# Nanobody edits at the surface of SoxS

The surface that this nanobody covered on the SoxS protein from Hyphomicrobiales was made up of helices, loops and a little strand. It mixed aromatic and aliphatic side chains with polar and charged ones.

Target sequence: MFHSRSCPWCAAWDRDIGPVYGKTPEGRLLTLRRVDADRSTDGGVRLSRPVDVTPTFVIVACGREVGRITGYPGEDHFWGLLGIEIERLRTTLATKC

Starting nanobody: EVQLQASGGGLVQAGGSLRLSCAASRSLSDFIIFGWYRQAPGKQRELVASIDRDGDTQYPDSVKGRFAISRDNAENTVYLQMNSLKPEDTAVYYCNTFNQREGSFWGQGTQVTVSS

This is the structural model for those sequences.
């Protein structure tokens, strides 16, 4: 999760999703790591394109970006897109580096 | 502030097609992402299509190949083309958009009913 200090939508995600994320099947599959976008442009990840919106959720396999969720309009948006990305990436995420 | 006006719903027979429209009150270039959602009675609202500012689209498997999202920047309108409609597609359909400064905006729902 790429975030910034004055990001109301990052705070909204932390309130809505943050407390439960690690307890979900999705959260156990994709461990959340936070990146301060004001201090790092890539968080040590080979990005397919720059991060210029917060929050941005980059899905990483083997140190490179394999998917992305840009913005946080709400819970339905986040869970909906995450589910689509997990299904699309099922084989990629199962492959050992 | 932005207003989103969803329209184009109705009653259609299974196998039929509908095109939904979501007209925005200002330029689509102000927004990062557009999405279409649906909610059937007693169900959670689900995302059925999204399009980002680069034109990249995403669909869940339940509608992939049948639904197509597009946008027309000149008309400030986002469309959802729904083909090969099934009774399980019956729901209220909502459009939504987001920008980082102002947040999320929702259109009013438009009812889609697919009869067998």
């Amino acid at each position: 999760m790429f975030h910034s200090r004055s990001c109301p939508w990052c705070a909204a995600w932390d309130r809505d999703i943050g407390p439960v994320y690690g307890k979900t099947p999705e959260g156990r599959l994709l461990t959340l790591r936070r990146v301060d976008a004001d201090r790092s442009t890539d968080g040590g990840v080979r990005l397919s394109r720059p991060v210029d919106v917060t929050p941005t959720f980059v899905i990483v396999a083997c140190g490179r970006e394999v998917g992305r969720i840009t913005g946080y309009p709400g819970e339905d948006h986040f869970w909906g897109l995450l589910g689509i990305e997990i299904e699309r990436l099922r084989t990629t995420l199962a492959t050992k580096c | 502030e932005v207003q989103l006006q969803a329209s184009g719903g109705g009653l259609v027979q299974a196998g039929g097609s509908l095109r939904l429209s979501c007209a925005a009150s200002r330029s689509l270039s102000d927004f990062i992402i557009f999405g279409w959602y649906r909610q059937a009675p007693g169900k959670q609202r689900e995302l059925v299509a999204s399009i980002d500012r680069d034109g990249d689209t995403q669909y869940p498997d339940s509608v992939k190949g049948r639904f197509a999202i597009s946008r027309d920047n000149a008309e400030n309108t986002v469309y959802l083309q729904m083909n090969s409609l099934k009774p399980e597609d019956t729901a209220v359909y909502y459009c939504n958009t987001f920008n980082q400064r102002e947040g999320s905006f929702w259109g009013q729902g438009t009812q889609v009913t697919v009869s067998s």

All structures and outcomes were inferred from computational predictions, and none was measured. Numbering is sequential along each chain and follows no antibody scheme. Each step edited the parent sequence, meaning the best design up to that point.

## Glutamate in place of Asp54

The starting nanobody could not be placed reliably on the target, so its CDR2 residue Asp54 had no assignable contacts. Glutamate here was predicted to enhance affinity and was carried forward. Glu54 lay against target Arg49 and formed a salt bridge with it, perhaps helped by its longer reach.

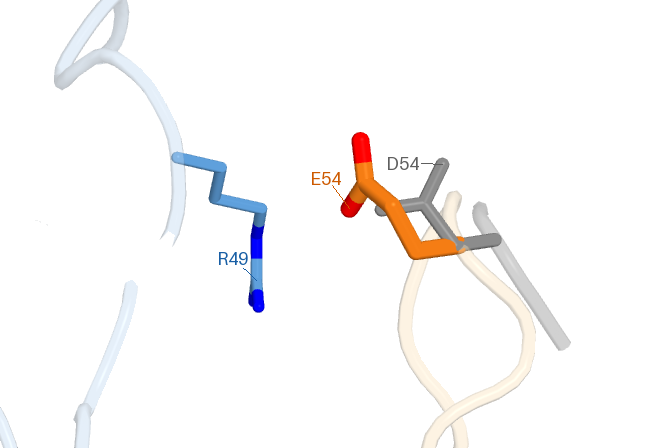
Glutamate (orange) in place of Asp54 (gray), with target Arg49 (blue). Dashes in these pictures mark polar contacts in a single prediction; some don't hold up in repeat predictions, and the text doesn't count them.

## Histidine in place of Arg53

Arg53 in CDR2 formed a salt bridge with target Asp52. Histidine in its place was a probable impairment and was dropped. The complex no longer had a dependable predicted arrangement, possibly because the shorter, mostly neutral histidine could not sustain the charge pair.

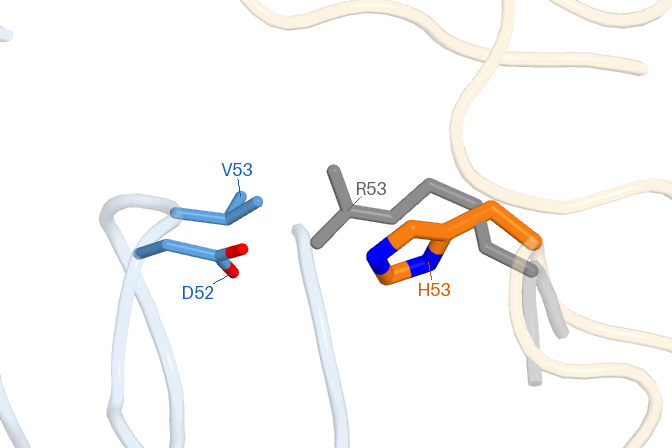
Histidine in place of Arg53, with target Asp52 and Val53.

## Tryptophan in place of Phe98

Phe98 in CDR3 rested against target Trp9, Gly71, Tyr72 and Pro73. Once tryptophan replaced it, the nanobody was predicted to bind far more tightly, and the edit was kept.

Trp98 retained those contacts, reached target Val53 and hydrogen-bonded to the backbone of Tyr72. Its larger ring and NH donor probably explained the gain. Elsewhere, binder Ile32 left target Thr70, and binder Gln58 and Gln100 lost hydrogen bonds to target Glu85 and Thr54, respectively.

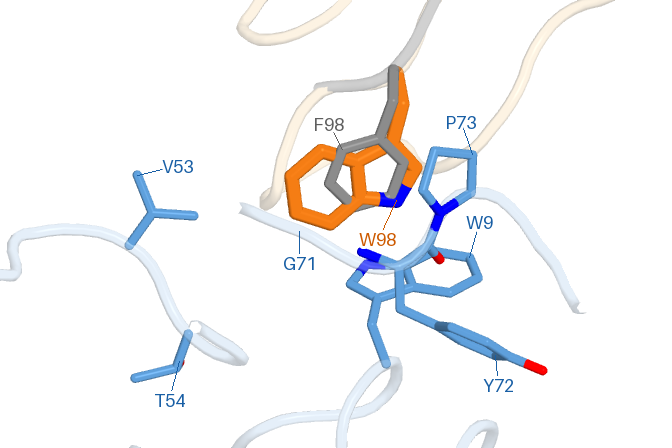
Tryptophan in place of Phe98, with target Trp9, Val53, Thr54, Gly71, Tyr72 and Pro73.

## Tryptophan in place of Arg53

This step put tryptophan in place of binder Arg53, the partner of target Asp52. The modelled complex was likely looser than with the parent sequence, which stayed. Trp53 found no lasting contact, although binder Glu54 gained packing against target Arg49. Losing the salt bridge was the probable cost.

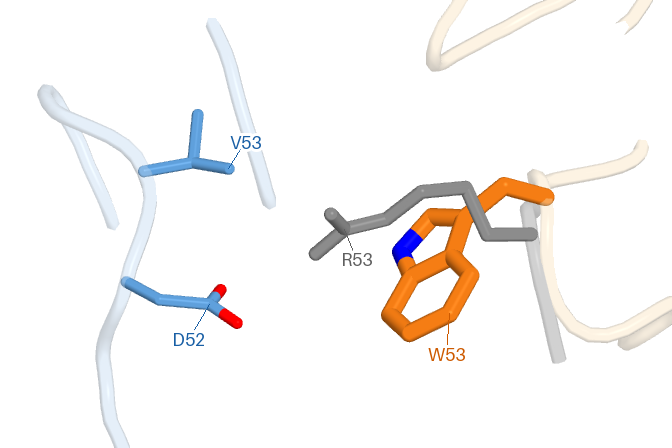
Tryptophan in place of Arg53, with target Asp52 and Val53.

## Asparagine in place of Gly103

Gly103 in CDR3 only grazed target Trp9. Asparagine here was computed to reduce affinity and was discarded. Asn103 packed against Trp9, but the backbone of binder Gln100 lost its hydrogen bond to that residue. The loop may have depended on glycine's conformational freedom.

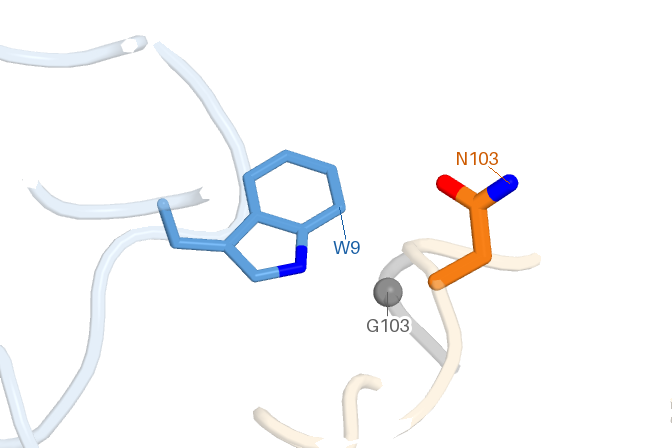
Asparagine in place of Gly103, with target Trp9.

## Asparagine in place of Ser50

Ser50 in CDR2 made only glancing contact with the target's helical residues His77 and Leu81. Asparagine was a probable improvement and joined the parent sequence. Asn50 settled against Leu81, and binder Glu54 gained packing against target Arg49. The longer, neutral side chain plausibly closed a small gap.

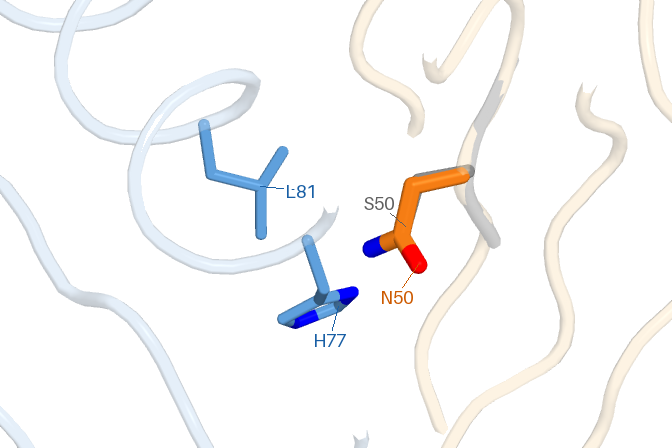
Asparagine in place of Ser50, with target His77 and Leu81.

## Phenylalanine in place of Ile33 and valine in place of Ser104

Ile33 in CDR1 touched target Pro73 and His77, and Ser104 in CDR3 touched Pro73. With phenylalanine and valine in their respective places, the nanobody was expected to bind more tightly, and both were carried forward.

Phe33 kept the same partners, while Val104 added target Trp9. Binder Ile32 returned to target Thr70, but binder Asp52 lost its salt bridge to target Arg49, and the Gln100 backbone lost its bond to Trp9. Better nonpolar packing may have been responsible, though neither edit could be credited alone.

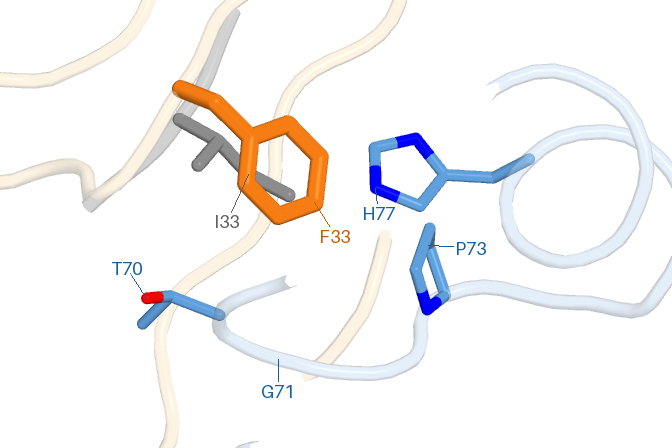
Phenylalanine in place of Ile33, with target Thr70, Gly71, Pro73 and His77.

## Threonine in place of Asn50

Binder Asn50 lay against target Leu81. The complex bearing threonine here was predicted to be looser, so asparagine remained. Thr50 only brushed target His77 and Leu81, and binder Glu54 lost its salt bridge to target Arg49. Like serine, threonine was probably too short.

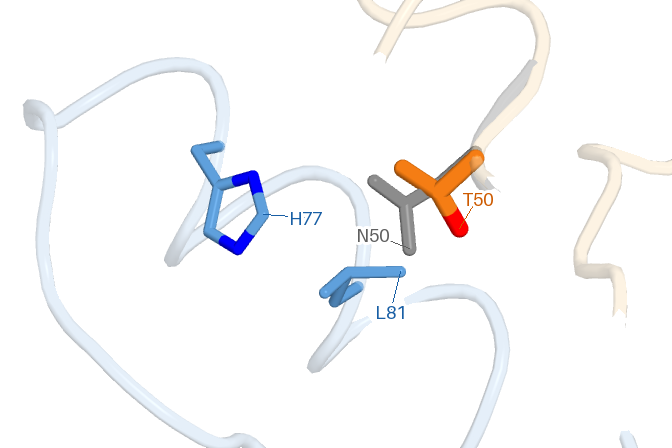
Threonine in place of Asn50, with target His77 and Leu81.

## Aspartate in place of Val104

Binder Val104 contacted target Trp9 and Pro73. Aspartate was an affinity-reducing edit in the prediction and was not kept. Asp104 held only Pro73, although the binder's Gln100 backbone regained its bond to Trp9. A carboxylate was presumably a poor match for this nonpolar patch.

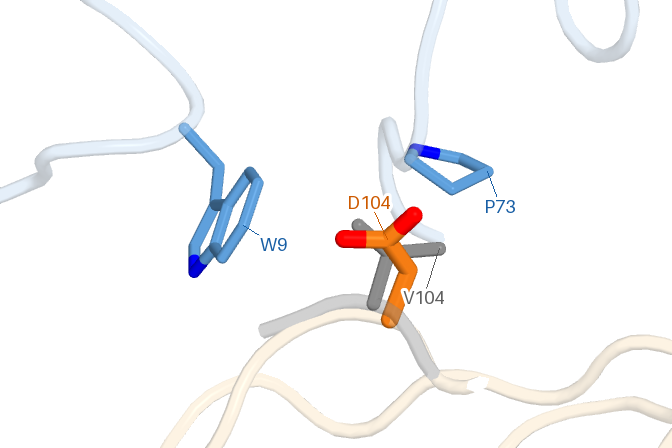
Aspartate in place of Val104, with target Trp9 and Pro73.

## Tyrosine in place of Phe33

Binder Phe33 sat against target Pro73 and His77. Tyrosine here was a probable impairment, and a large one, so it was rejected. Tyr33 kept both partners and the Gln100 backbone bond to target Trp9 returned, but binder Trp98 lost its packing against target Tyr72. The added hydroxyl may have crowded the site or been costly to bury.

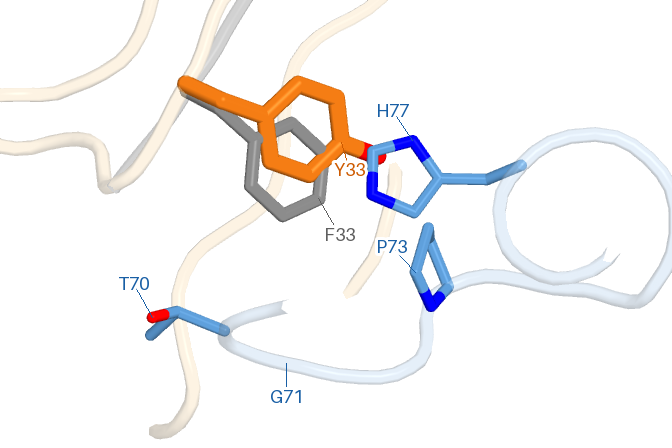
Tyrosine in place of Phe33, with target Thr70, Gly71, Pro73 and His77.

## Glycine in place of Ile32

Ile32 in CDR1 leaned on Thr70 in a target strand. With glycine there, the nanobody was predicted to bind more loosely, and the parent sequence stood. Gly32 made no persistent contact, and the missing side chain apparently mattered more than the restored bond from binder Gln100 to target Trp9.

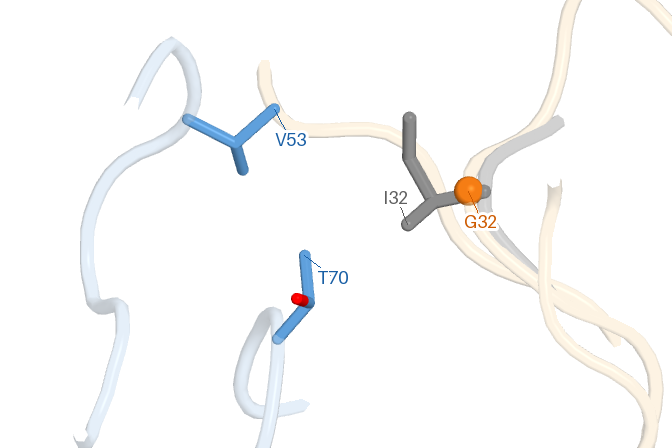
Glycine in place of Ile32, with target Val53 and Thr70.

## Leucine in place of Trp98

Binder Trp98 touched target Trp9, Val53, Gly71, Tyr72 and Pro73 and hydrogen-bonded to the Tyr72 backbone. The modelled complex bearing leucine was likely far looser, and tryptophan stayed. Leu98 reached only Trp9 and Gly71, and binder Gln100 lost its bond to the backbone of target Thr54. As with phenylalanine, a smaller side chain lacking a donor seemed unable to match the indole.

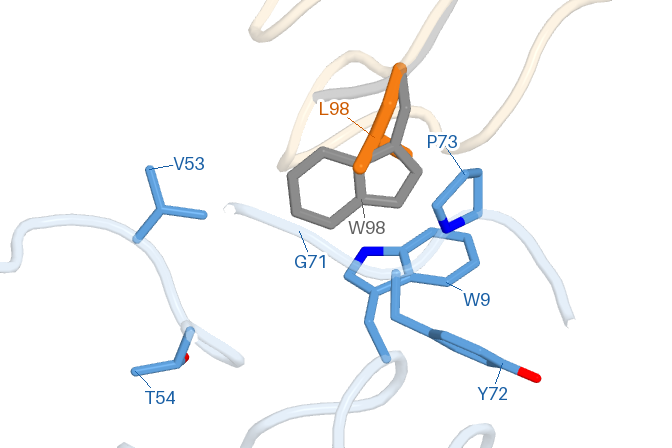
Leucine in place of Trp98, with target Trp9, Val53, Thr54, Gly71, Tyr72 and Pro73.

## Glutamate in place of Asp52

The binder's own Asp52, in CDR2, had no consistent target partner by this point. Glutamate was predicted to be affinity-neutral and was not adopted. Glu52 formed a salt bridge with target Arg49, which perhaps added little because binder Glu54 already paired with that charge.

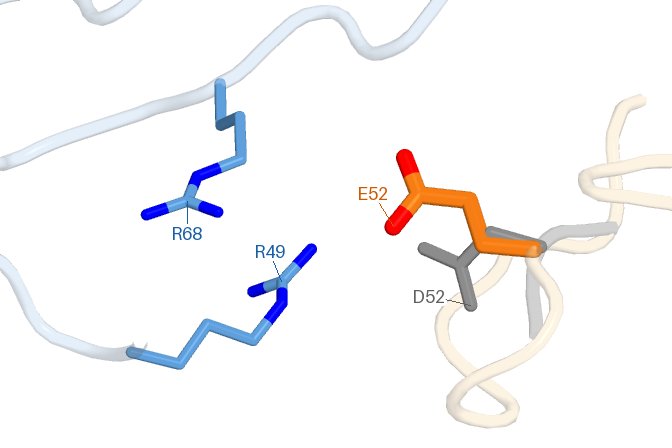
Glutamate in place of binder Asp52, with target Arg49 and Arg68.

## Aspartate in place of Asn50

Aspartate replaced binder Asn50, the neighbor of target Leu81. This was a probable impairment and was set aside. Asp50 still touched Leu81, but binder Glu54 lost its salt bridge to target Arg49. Because the two side chains are similar in size, the added negative charge was the likely cause.

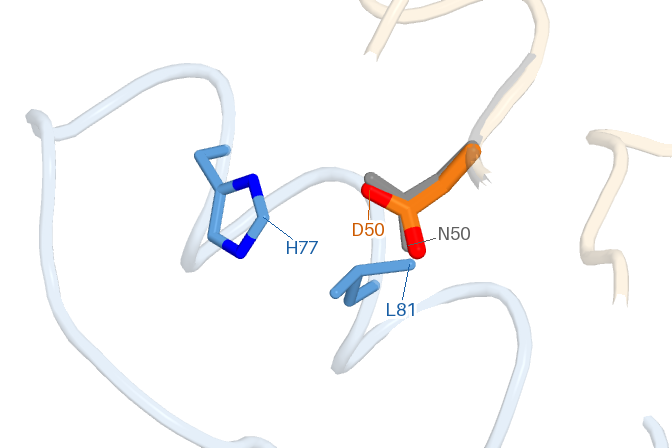
Aspartate in place of Asn50, with target His77 and Leu81.

## Methionine in place of Gln58

Gln58 in CDR2 lay along the target's helical Leu81 and Ile84. With methionine, the nanobody was expected to bind about as before, so glutamine was retained. Met58 kept both contacts and added target Glu85, suggesting that either long, uncharged side chain could cover this surface.

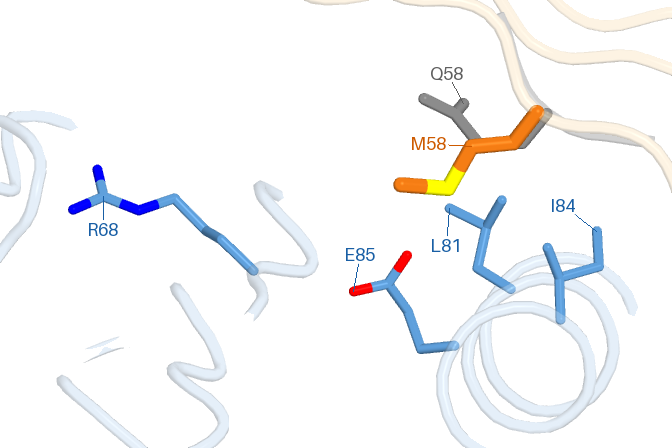
Methionine in place of Gln58, with target Arg68, Leu81, Ile84 and Glu85.

## Tyrosine in place of Gly103

Binder Gly103 was in marginal contact with target Trp9. The complex bearing tyrosine was computed to be much looser, and the edit was dropped. Tyr103 also merely skimmed Trp9, so the contacts did not explain the loss. A need for glycine in the loop remained plausible.

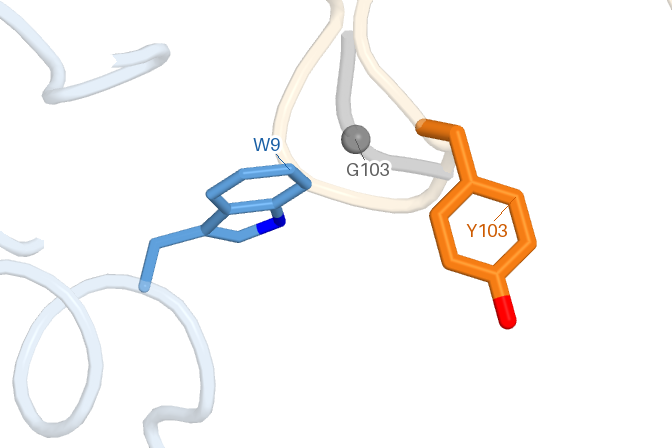
Tyrosine in place of Gly103, with target Trp9.

## Glycine in place of Arg53 and valine in place of Gly103

Binder Arg53 paired with target Asp52, while Gly103 grazed target Trp9. Glycine and valine in their respective places were together predicted to reduce affinity greatly, and neither was kept.

Gly53 had no stable contact, and Val103 scarcely met Trp9. Binder Trp98 lost its packing against target Tyr72, though the Gln100 backbone bond to Trp9 returned. Both the missing salt bridge and a stiffer CDR3 could have contributed, but their effects could not be separated.

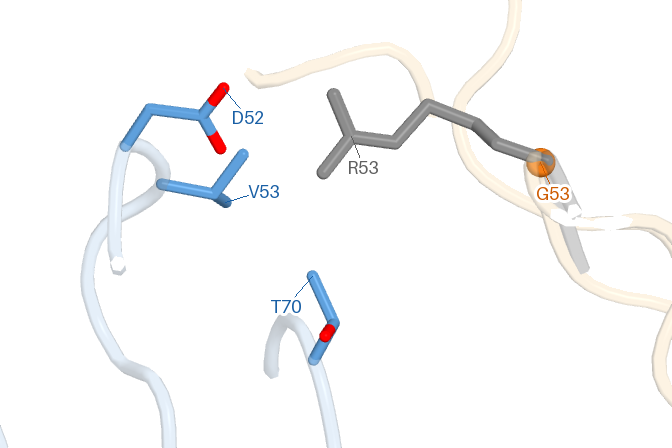
Glycine in place of Arg53, with target Asp52, Val53 and Thr70.

## Leucine in place of Phe33 and isoleucine in place of Val104

Binder Phe33 touched target Pro73 and His77, and Val104 touched target Trp9 and Pro73. Replacing them with leucine and isoleucine was a probable impairment, leaving the parent sequence unchanged.

Each new residue held only Pro73, and binder Ile32 left target Thr70, although the Gln100 backbone again bonded to Trp9. Shape therefore seemed to matter as well as hydrophobicity, but the loss could not be assigned to either edit.

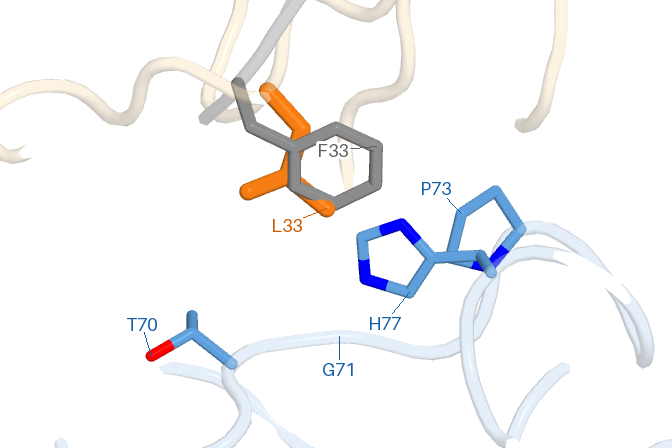
Leucine in place of Phe33, with target Thr70, Gly71, Pro73 and His77.

## The resulting design

Best sequence overall: EVQLQASGGGLVQAGGSLRLSCAASRSLSDFIFFGWYRQAPGKQRELVANIDREGDTQYPDSVKGRFAISRDNAENTVYLQMNSLKPEDTAVYYCNTWNQREGVFWGQGTQVTVSS

This design carried Phe33, Asn50, Glu54, Trp98 and Val104 as its edits. It was predicted to be far better than the starting nanobody, and its interface was modelled with confidence.

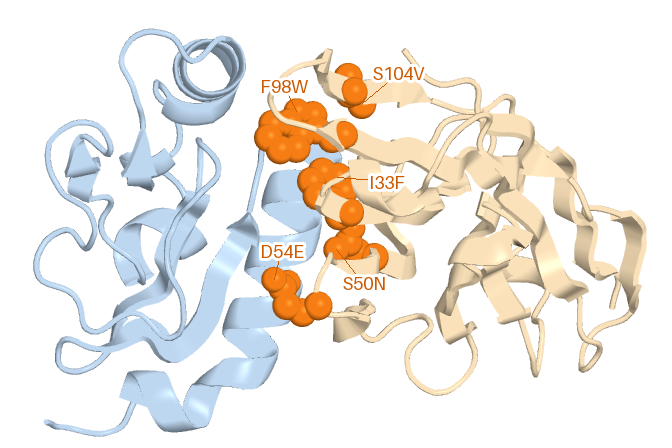
The final complex, with the target pale blue, the binder pale orange and side chains that differ from the start as orange spheres.

## What the predictions favored against SoxS

The predictions favored tryptophan at binder position 98, spanning the patch around target Trp9 and Pro73 and bonding to the Tyr72 backbone. Around it they preferred the nonpolar binder residues Ile32, Phe33 and Val104. In CDR2 they favored neutral Asn50 against target Leu81, along with complementary charges: Arg53 for target Asp52 and Glu54 for target Arg49. Position 58 accepted glutamine or methionine.

The binder's framework also met the target's helical surface through Tyr37, Leu47, Pro60 and a salt bridge from Arg45 to target Asp76, while binder Asp61 sat near the like charge of target Glu87. None of these positions was varied.

The predictions argued against replacing binder Gly103 or Arg53, shrinking Trp98 or Ile32, adding a hydroxyl to Phe33, or putting aspartate at position 50 or 104. An extra contact alone did not reliably improve a design, and the edits worth avoiding often disturbed existing packing or charge pairs.